User: The target is an HdeA/HdeB family protein from Gemmobacter: MRQILRATATLAAILLSVGPAAAAPSGAEICKKMIREGRANGMDQRKCLCAHRLAEATLDDDITALLFDSWYRGVNNMSAIERLPNQSRVKKQIATMALTLETRCK

The starting nanobody, numbered sequentially, is: QWQLVESGGGLVQAGGSLRLSCTASGFKFSGHYNGWYRQTAGNEREWVAFISSSNSTLYADSVKGRFTISRDNAKNTVYLQMNSLKPEDTAVYYCATFDLLFFHFDSWGQGTPVTVSS

Computed backbone of the complex, before any changes:
């Protein structure tokens, strides 16, 4: 999993350090996939991107990691979200996002 | 088409109680998050109470201990029991439903007005 030596990077090469784990899909990629697969409930790309940006702004990273995985793969991570630490934080952030989404992402 | 209908608002004296209801038609609440929000004249809508898909609840500090959210999935209805009402609870109360996994963010009722007289 780590390095297979690449011919060129030899001096220090390290390689290229293994990059970060395969980058999480972008909001654009998530939204295209949801729309293509019929999981966006009629939302177009613009509304979906707005929702994705609002989630990033409102929810902590542990919540968005699970939520965006659900959006991308179509799996139900709600049980995992409801098991995250500090559930009052989690619920308050979700409730705030829901209110703000209605007013900001029409 | 799916709808939310709030009811149960009205005029009540301070210290009194009201029970608000929010009934959905065209979809089922099971698996959704539900919230009650309120709006006073000249102000932005604010969150009041929240119930998760697993029936876990959370309340705004201003209503803790006085308000209780609950859900009856068989009746497809969410309730807000409001006790020990104060004049500052005067607002239009809105029910909302949402499912973050599947983008059901667009369901608000028309609101039910609550007036608490001093």
């Amino acid at each position: 999993m780590r390095q297979i030596l690449r011919a060129t990077a030899t001096l220090a090469a390290i390689l290229l350090s293994v990059g970060p784990a395969a980058a999480a899909p972008s909001g654009a990629e998530i939204c295209k996939k949801m729309i293509r697969e019929g999981r966006a409930n009629g939302m177009d790309q613009r509304k979906c991107l707005c929702a994705h940006r609002l989630a990033e702004a409102t929810l902590d990273d542990d919540i968005t990691a699970l939520l965006f995985d659900s959006w991308y793969r179509g799996v139900n991570n709600m049980s995992a979200i409801e098991r995250l630490p500090n559930q009052s934080r989690v619920k308050k952030q979700i409730a705030t996002m829901a209110l703000t989404l209605e007013t900001r992402c029409k | 088409q799916w709808q939310l209908v709030e009811s149960g608002g009205g005029l009540v004296q301070a210290g009194g109680s009201l029970r608000l209801s929010c009934t959905a038609s065209g979809f089922k609440f099971s698996g959704h998050y539900n919230g009650w929000y309120r709006q006073t004249a000249g102000n932005e809508r604010e969150w009041v109470a929240f119930i998760s898909s697993s029936n876990s609840t959370l309340y705004a500090d201003s209503v803790k201990g006085r308000f209780t959210i609950s859900r009856d999935n068989a009746k497809n209805t969410v309730y807000l029991q409001m006790n020990s009402l104060k004049p500052e609870d005067t607002a239009v109360y809105y029910c909302a439903t949402f499912d973050l996994l599947f983008f059901h963010f667009d369901s608000w009722g028309q609101g039910t007005p609550v007036t608490v007289s001093s």

All structures and binding effects here come from computation rather than experiment.

The first design is F50W/F105N. The binder's F50, in CDR2, rests against target K91, I94 and A95, and its F105, in CDR3, against target M43 and L101. Does this improve binding?

Model: No, a regression is predicted, so the starting design remains the template. The binder cannot be placed reliably, leaving no new contacts to interpret. Tryptophan may crowd the target helix, or polar asparagine may suit a greasy patch poorly, but the two effects cannot be separated.

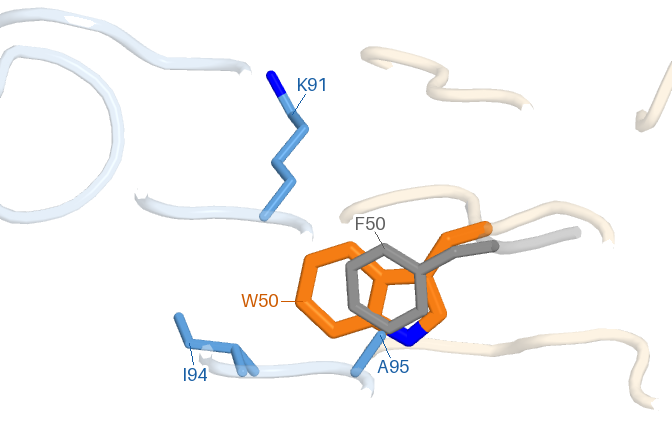
F50W beside target K91, I94 and A95, with the old side chain gray, the new one orange and target residues blue. Dashes in these pictures mark polar contacts in a single prediction; the discussion ignores those that don't recur across predictions.

User: In CDR3, the binder's L101 touches target N76 and M78. Its F103 lies against target M34, M43, C48 and W71, with a backbone hydrogen bond to N41. After L101F/F103P, does the binder attach better?

Model: No, it is predicted to attach about as before, and the template stays. F101 adds target S70 and N77, while P103 keeps only M43 and the N41 bond. Binder F102 and F105 pick up target R39 and C105, respectively, so scattered gains may offset the lost ring.

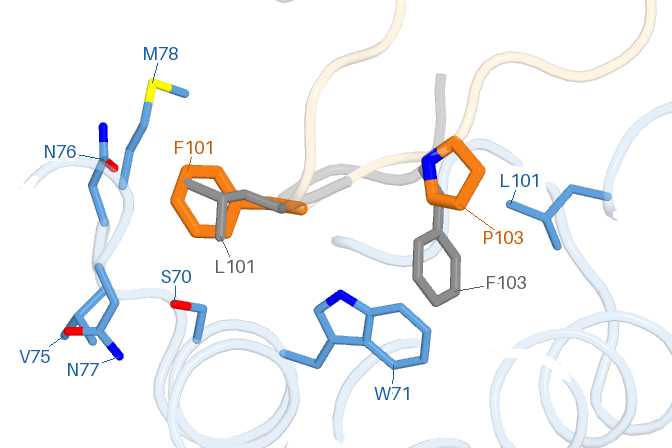
L101F/F103P, with target residues including S70, W71, N76 and M78.

User: CDR2's L58 sits against target S88, K91 and K92. What is your best estimate: does L58E strengthen, weaken or preserve binding?

Model: It strengthens it, by this estimate, and L58E enters the template. Glutamate keeps all three neighbours and hydrogen-bonds to S88. Binder W47 now touches target K92, although binder K64 also comes near that like charge. An acidic side chain probably suits a serine and two lysines better than leucine does.

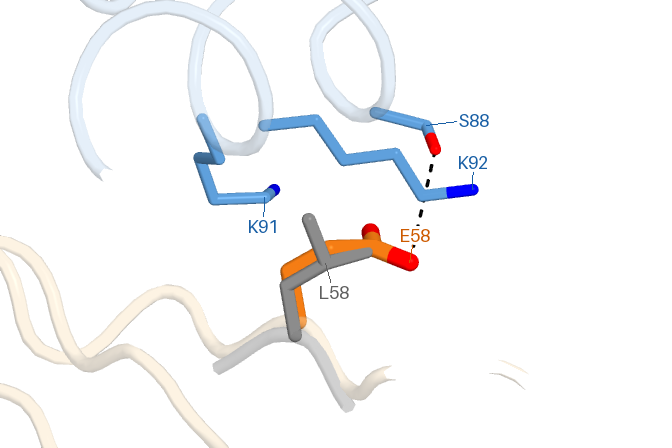
L58E beside target S88, K91 and K92.

User: Does L101F alone, at the CDR3 position touching target N76 and M78, bind more tightly than the template?

Model: No, just as tightly in the prediction, so it is not kept. The ring lies against target S70 instead, while binder L100 and H104 lose their packing with target I94 and N41, respectively. Extra bulk seems only to shift contacts around.

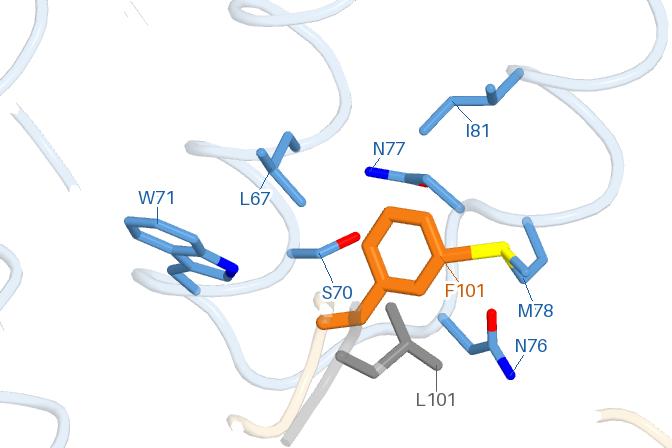
L101F near target S70, N76 and M78.

User: CDR3's L100 touches target M78 and I94, and its backbone hydrogen-bonds to W71. Does L100I represent an improvement?

Model: No, predicted binding is neither better nor worse, and leucine stays. Isoleucine retains I94 and the W71 bond but trades M78 for target L67, and binder F103 gains a backbone bond to target N41. This hydrophobic patch apparently accepts either shape.

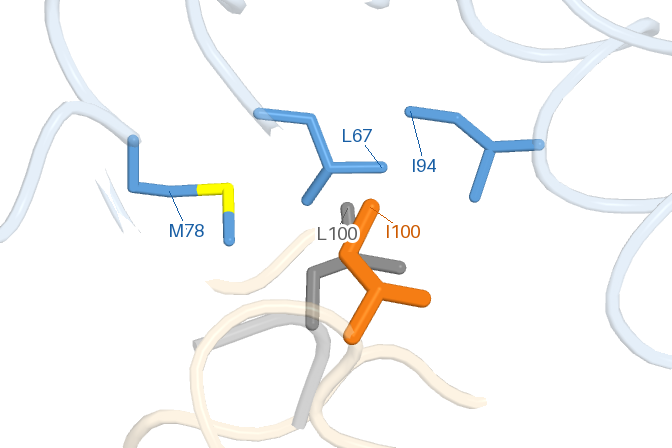
L100I among target L67, M78 and I94.

User: S56, in CDR2, touches and hydrogen-bonds to target K91. Could you say whether the binder attaches better after S56G?

Model: It is expected to attach about as before, so the template is unchanged. Glycine loses the bond and only grazes K91. That bond may be worth little, as is common where water can bond to the same groups.

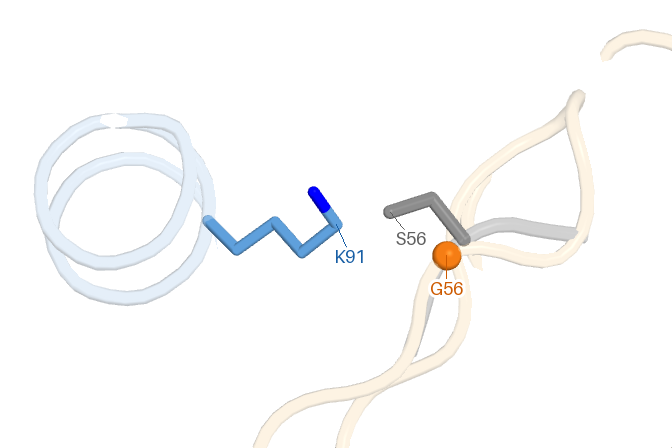
S56G beside target K91.

User: S53, also in CDR2, hydrogen-bonds to target E82. Would you estimate that S53I strengthens, weakens or preserves binding?

Model: It strengthens predicted binding and joins L58E in the template. I53 leans on target M78 and bonds to E82 through its backbone. Binder S54 gains a backbone bond to E82 too, though Y33 stops packing there. The branched side chain may settle the loop so that its backbone can hold the carboxylate.

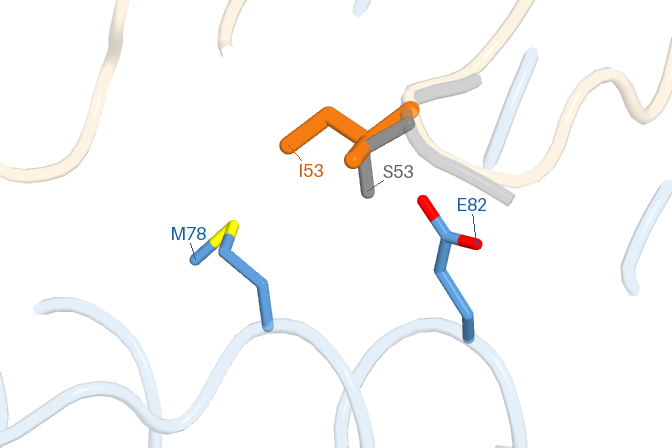
S53I beside target M78 and E82.

User: I53T replaces that isoleucine, with its M78 contact and backbone bond to E82. Does this design bind more tightly than the template?

Model: No, it is modelled as binding just as tightly, and I53 stays. Threonine gives up M78, keeps the backbone bond and adds another hydrogen bond to E82. Binder Y33 regains its E82 packing, and binder T57 and E58 form polar links to target K91. These gains may balance the loss, or what matters may be the branching and backbone bond that both residues share.

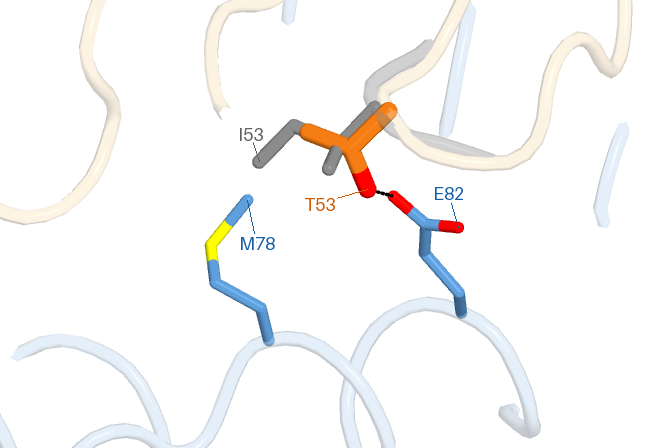
I53T beside target M78 and E82.

User: Binder L101 still touches target N76 and M78. Is L101Y an improvement?

Model: Yes, a predicted improvement, and it is carried forward. Tyrosine keeps both contacts, adds target S70, G74 and V75, and hydrogen-bonds to the G74 backbone. Since phenylalanine brings no gain here, the hydroxyl probably makes the difference by anchoring the ring against this loop. Elsewhere, target K91 gains a salt bridge with binder E58 and a bond to the T57 backbone, and binder F103 makes its backbone bond to target N41.

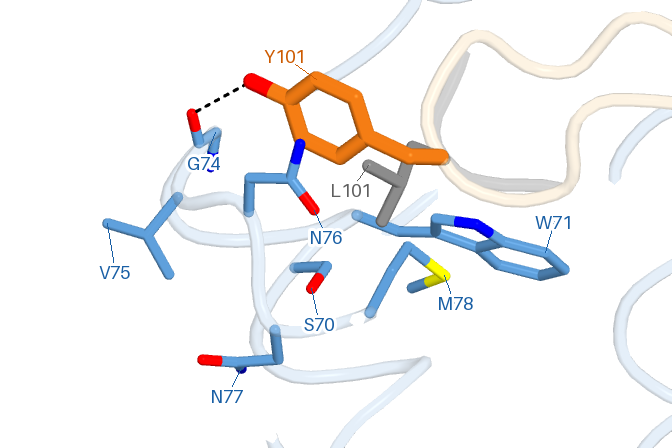
L101Y with target S70, G74, V75, N76 and M78.

User: Binder F50 contacts target K91, I94 and A95, and binder F105 contacts target M43 and L101. After F50Y/F105L, does the binder attach better?

Model: No, it is predicted to attach far less well, and the template stands. Y50 loses A95 and L105 loses M43. In CDR2, the T57 and E58 links to K91 disappear, as does the S54 backbone bond to target E82, despite new packing elsewhere with target M78 and R39. The added hydroxyl might displace CDR2, or leucine might underfill its site; either mutation could be responsible.

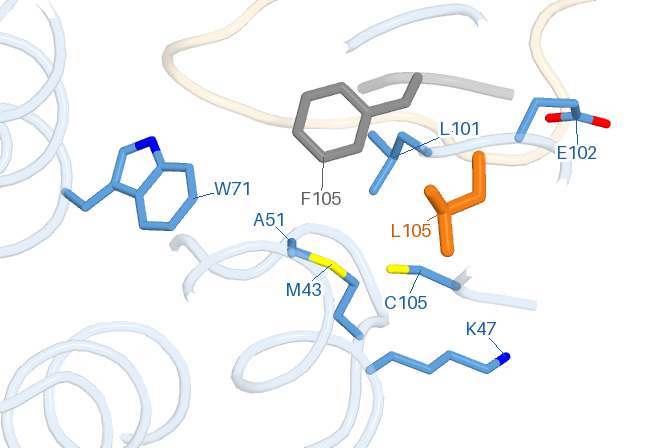
F105L with target residues including M43, W71 and L101.

User: Binder E58 touches target S88, K91 and K92, with a hydrogen bond to S88 and a salt bridge to K91. CDR3's F102 only brushes target N41. Does E58Y/F102S strengthen, weaken or preserve binding?

Model: It weakens it, by this estimate, so neither mutation is kept. Y58 lies against target Q87, S88 and K91 without either polar link, and S102 hardly reaches target R39 and N41. Binder I53 and S54 lose their backbone bonds to target E82, though other contacts form there, and binder S56 loses its K91 bond. Removing the charge is a plausible cause, but this pair does not isolate it.

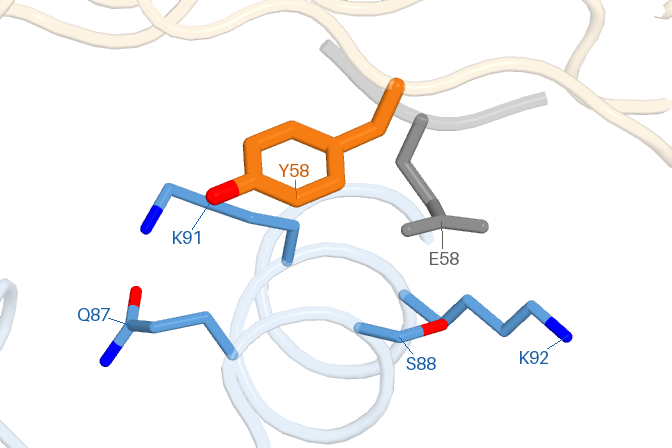
E58Y beside target Q87, S88, K91 and K92.

User: E58A alone trims away the carboxylate that holds target S88 and K91. Does it bind more tightly than the template?

Model: No, less tightly in the prediction, so E58 stays. Alanine touches only K91, and binder T57 loses its backbone bond to that lysine. New contacts from binder Y33 and I53 to target E82 apparently cannot replace glutamate's reach and charge.

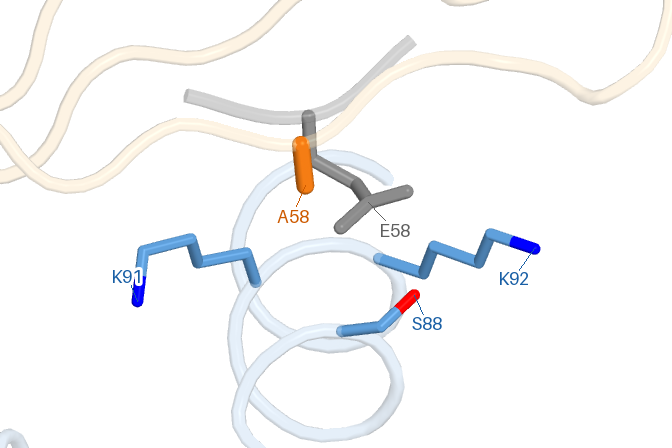
E58A beside target S88, K91 and K92.

User: F50D/Y101L changes two binder rings, one against target K91, I94 and A95, the other spanning target S70, G74, V75, N76 and M78 and bonded to G74. Does it improve binding?

Model: No, a large regression is predicted, and the template is retained. No dependable bound structure emerges, so contacts cannot explain it. Y101L undoes an earlier gain, and placing aspartate's charge against I94 and A95 is probably costly, but their shares are unknown.

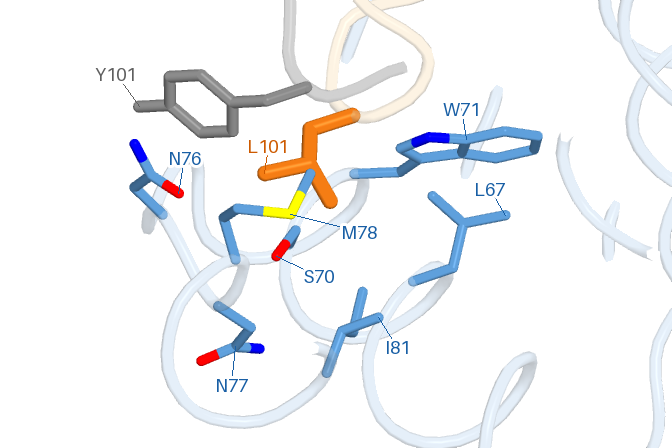
Y101L near target S70, N76 and M78.

User: CDR2's S52 makes only marginal contact with target E82, as CDR3's F102 does with target N41. Does the binder attach better after S52T/F102R?

Model: Yes, it is predicted to attach better, and both mutations enter the template. T52 hydrogen-bonds to E82 and touches target K91, while R102 merely skims target R39 and N41. Binder Y33 gains a bond to E82, L100 reaches target M78, and F105 trades target M43 for W71. The contacts point toward threonine, but replacing a largely unused hydrophobic ring may also help, so neither earns sole credit.

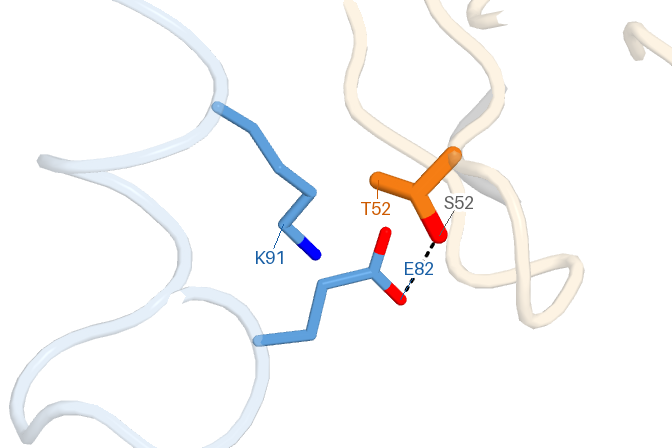
S52T beside target E82 and K91.

User: Binder E58 still bonds to target S88, pairs with K91 and touches K92. What is your estimate for E58H: stronger, weaker or preserved binding?

Model: Weaker, by this estimate, and glutamate remains. Histidine touches target Q87 and K91 but makes neither polar link. Binder S56 and T57 lose their K91 bonds, and F50 loses target A95. As with tyrosine and alanine, losing the acid seems to loosen the surrounding CDR2 network.

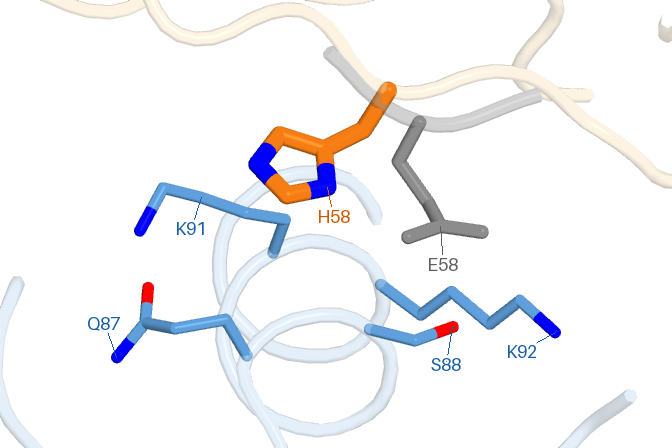
E58H beside target Q87, S88, K91 and K92.

User: CDR2's T57 hydrogen-bonds to target K91 through its backbone. Does T57E bind more tightly than the template?

Model: No, just as tightly as modelled, so it is not adopted. The backbone bond persists, and binder F105 loses its contact with target W71. The new carboxylate finds no partner, suggesting that an acid near these lysines helps only when positioned to meet the target.

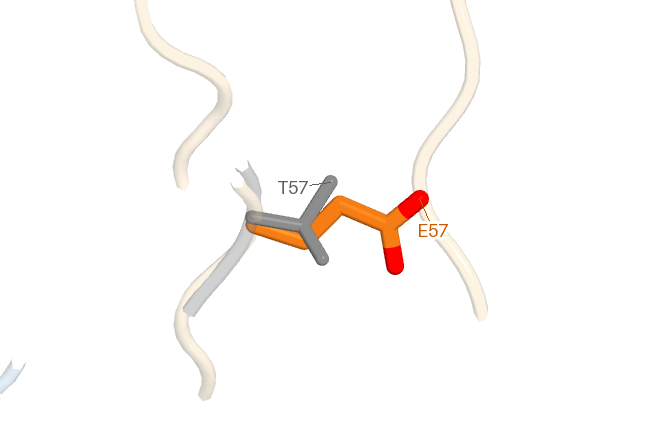
T57E, with no target residue close enough to be drawn.

User: Which design comes out best, and what does this target want from a binder?

Model: The best carries S52T/S53I/L58E/L101Y/F102R. It is predicted to bind far better than the start, with a confidently modelled interface: QWQLVESGGGLVQAGGSLRLSCTASGFKFSGHYNGWYRQTAGNEREWVAFITISNSTEYADSVKGRFTISRDNAKNTVYLQMNSLKPEDTAVYYCATFDLYRFHFDSWGQGTPVTVSS

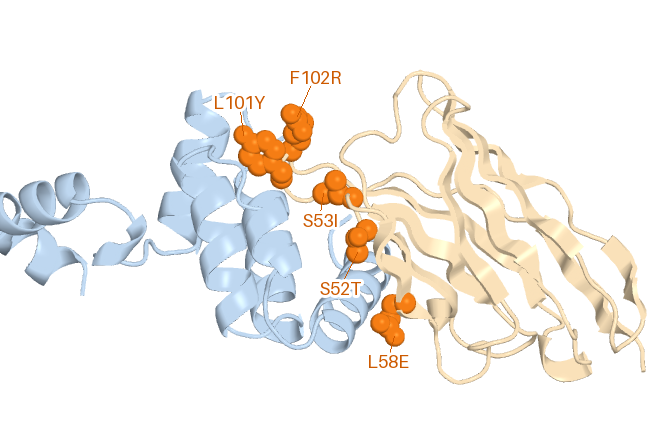
The final complex, with the target pale blue, the binder pale orange and side chains that differ from the start as orange spheres.

The predictions favor a polar CDR2 network around target E82, S88 and K91. That means glutamate at binder position 58 and isoleucine or threonine at 53, with backbone bonds from 53, 54 and 57. Threonine at 52 is favored together with arginine at 102. In CDR3, they favor tyrosine at 101, whose hydroxyl can reach the target's G74 backbone.

Hydrophobic contacts carry much of the rest. Binder F50 covers target I94 and A95, leucine or isoleucine at 100 meets I94, and F103 and F105 lie against target W71. Framework Y37, R45, W47 and W108 line the target's helical stretch from K92 to E102, though no mutation tests them.

The predictions tolerate glycine at 56, glutamate at 57 and, alongside L101F, proline at 103, without rewarding them. They argue against removing the acid at 58, and for caution with F50 and F105: every design that changes either fares worse, although always with two mutations at once.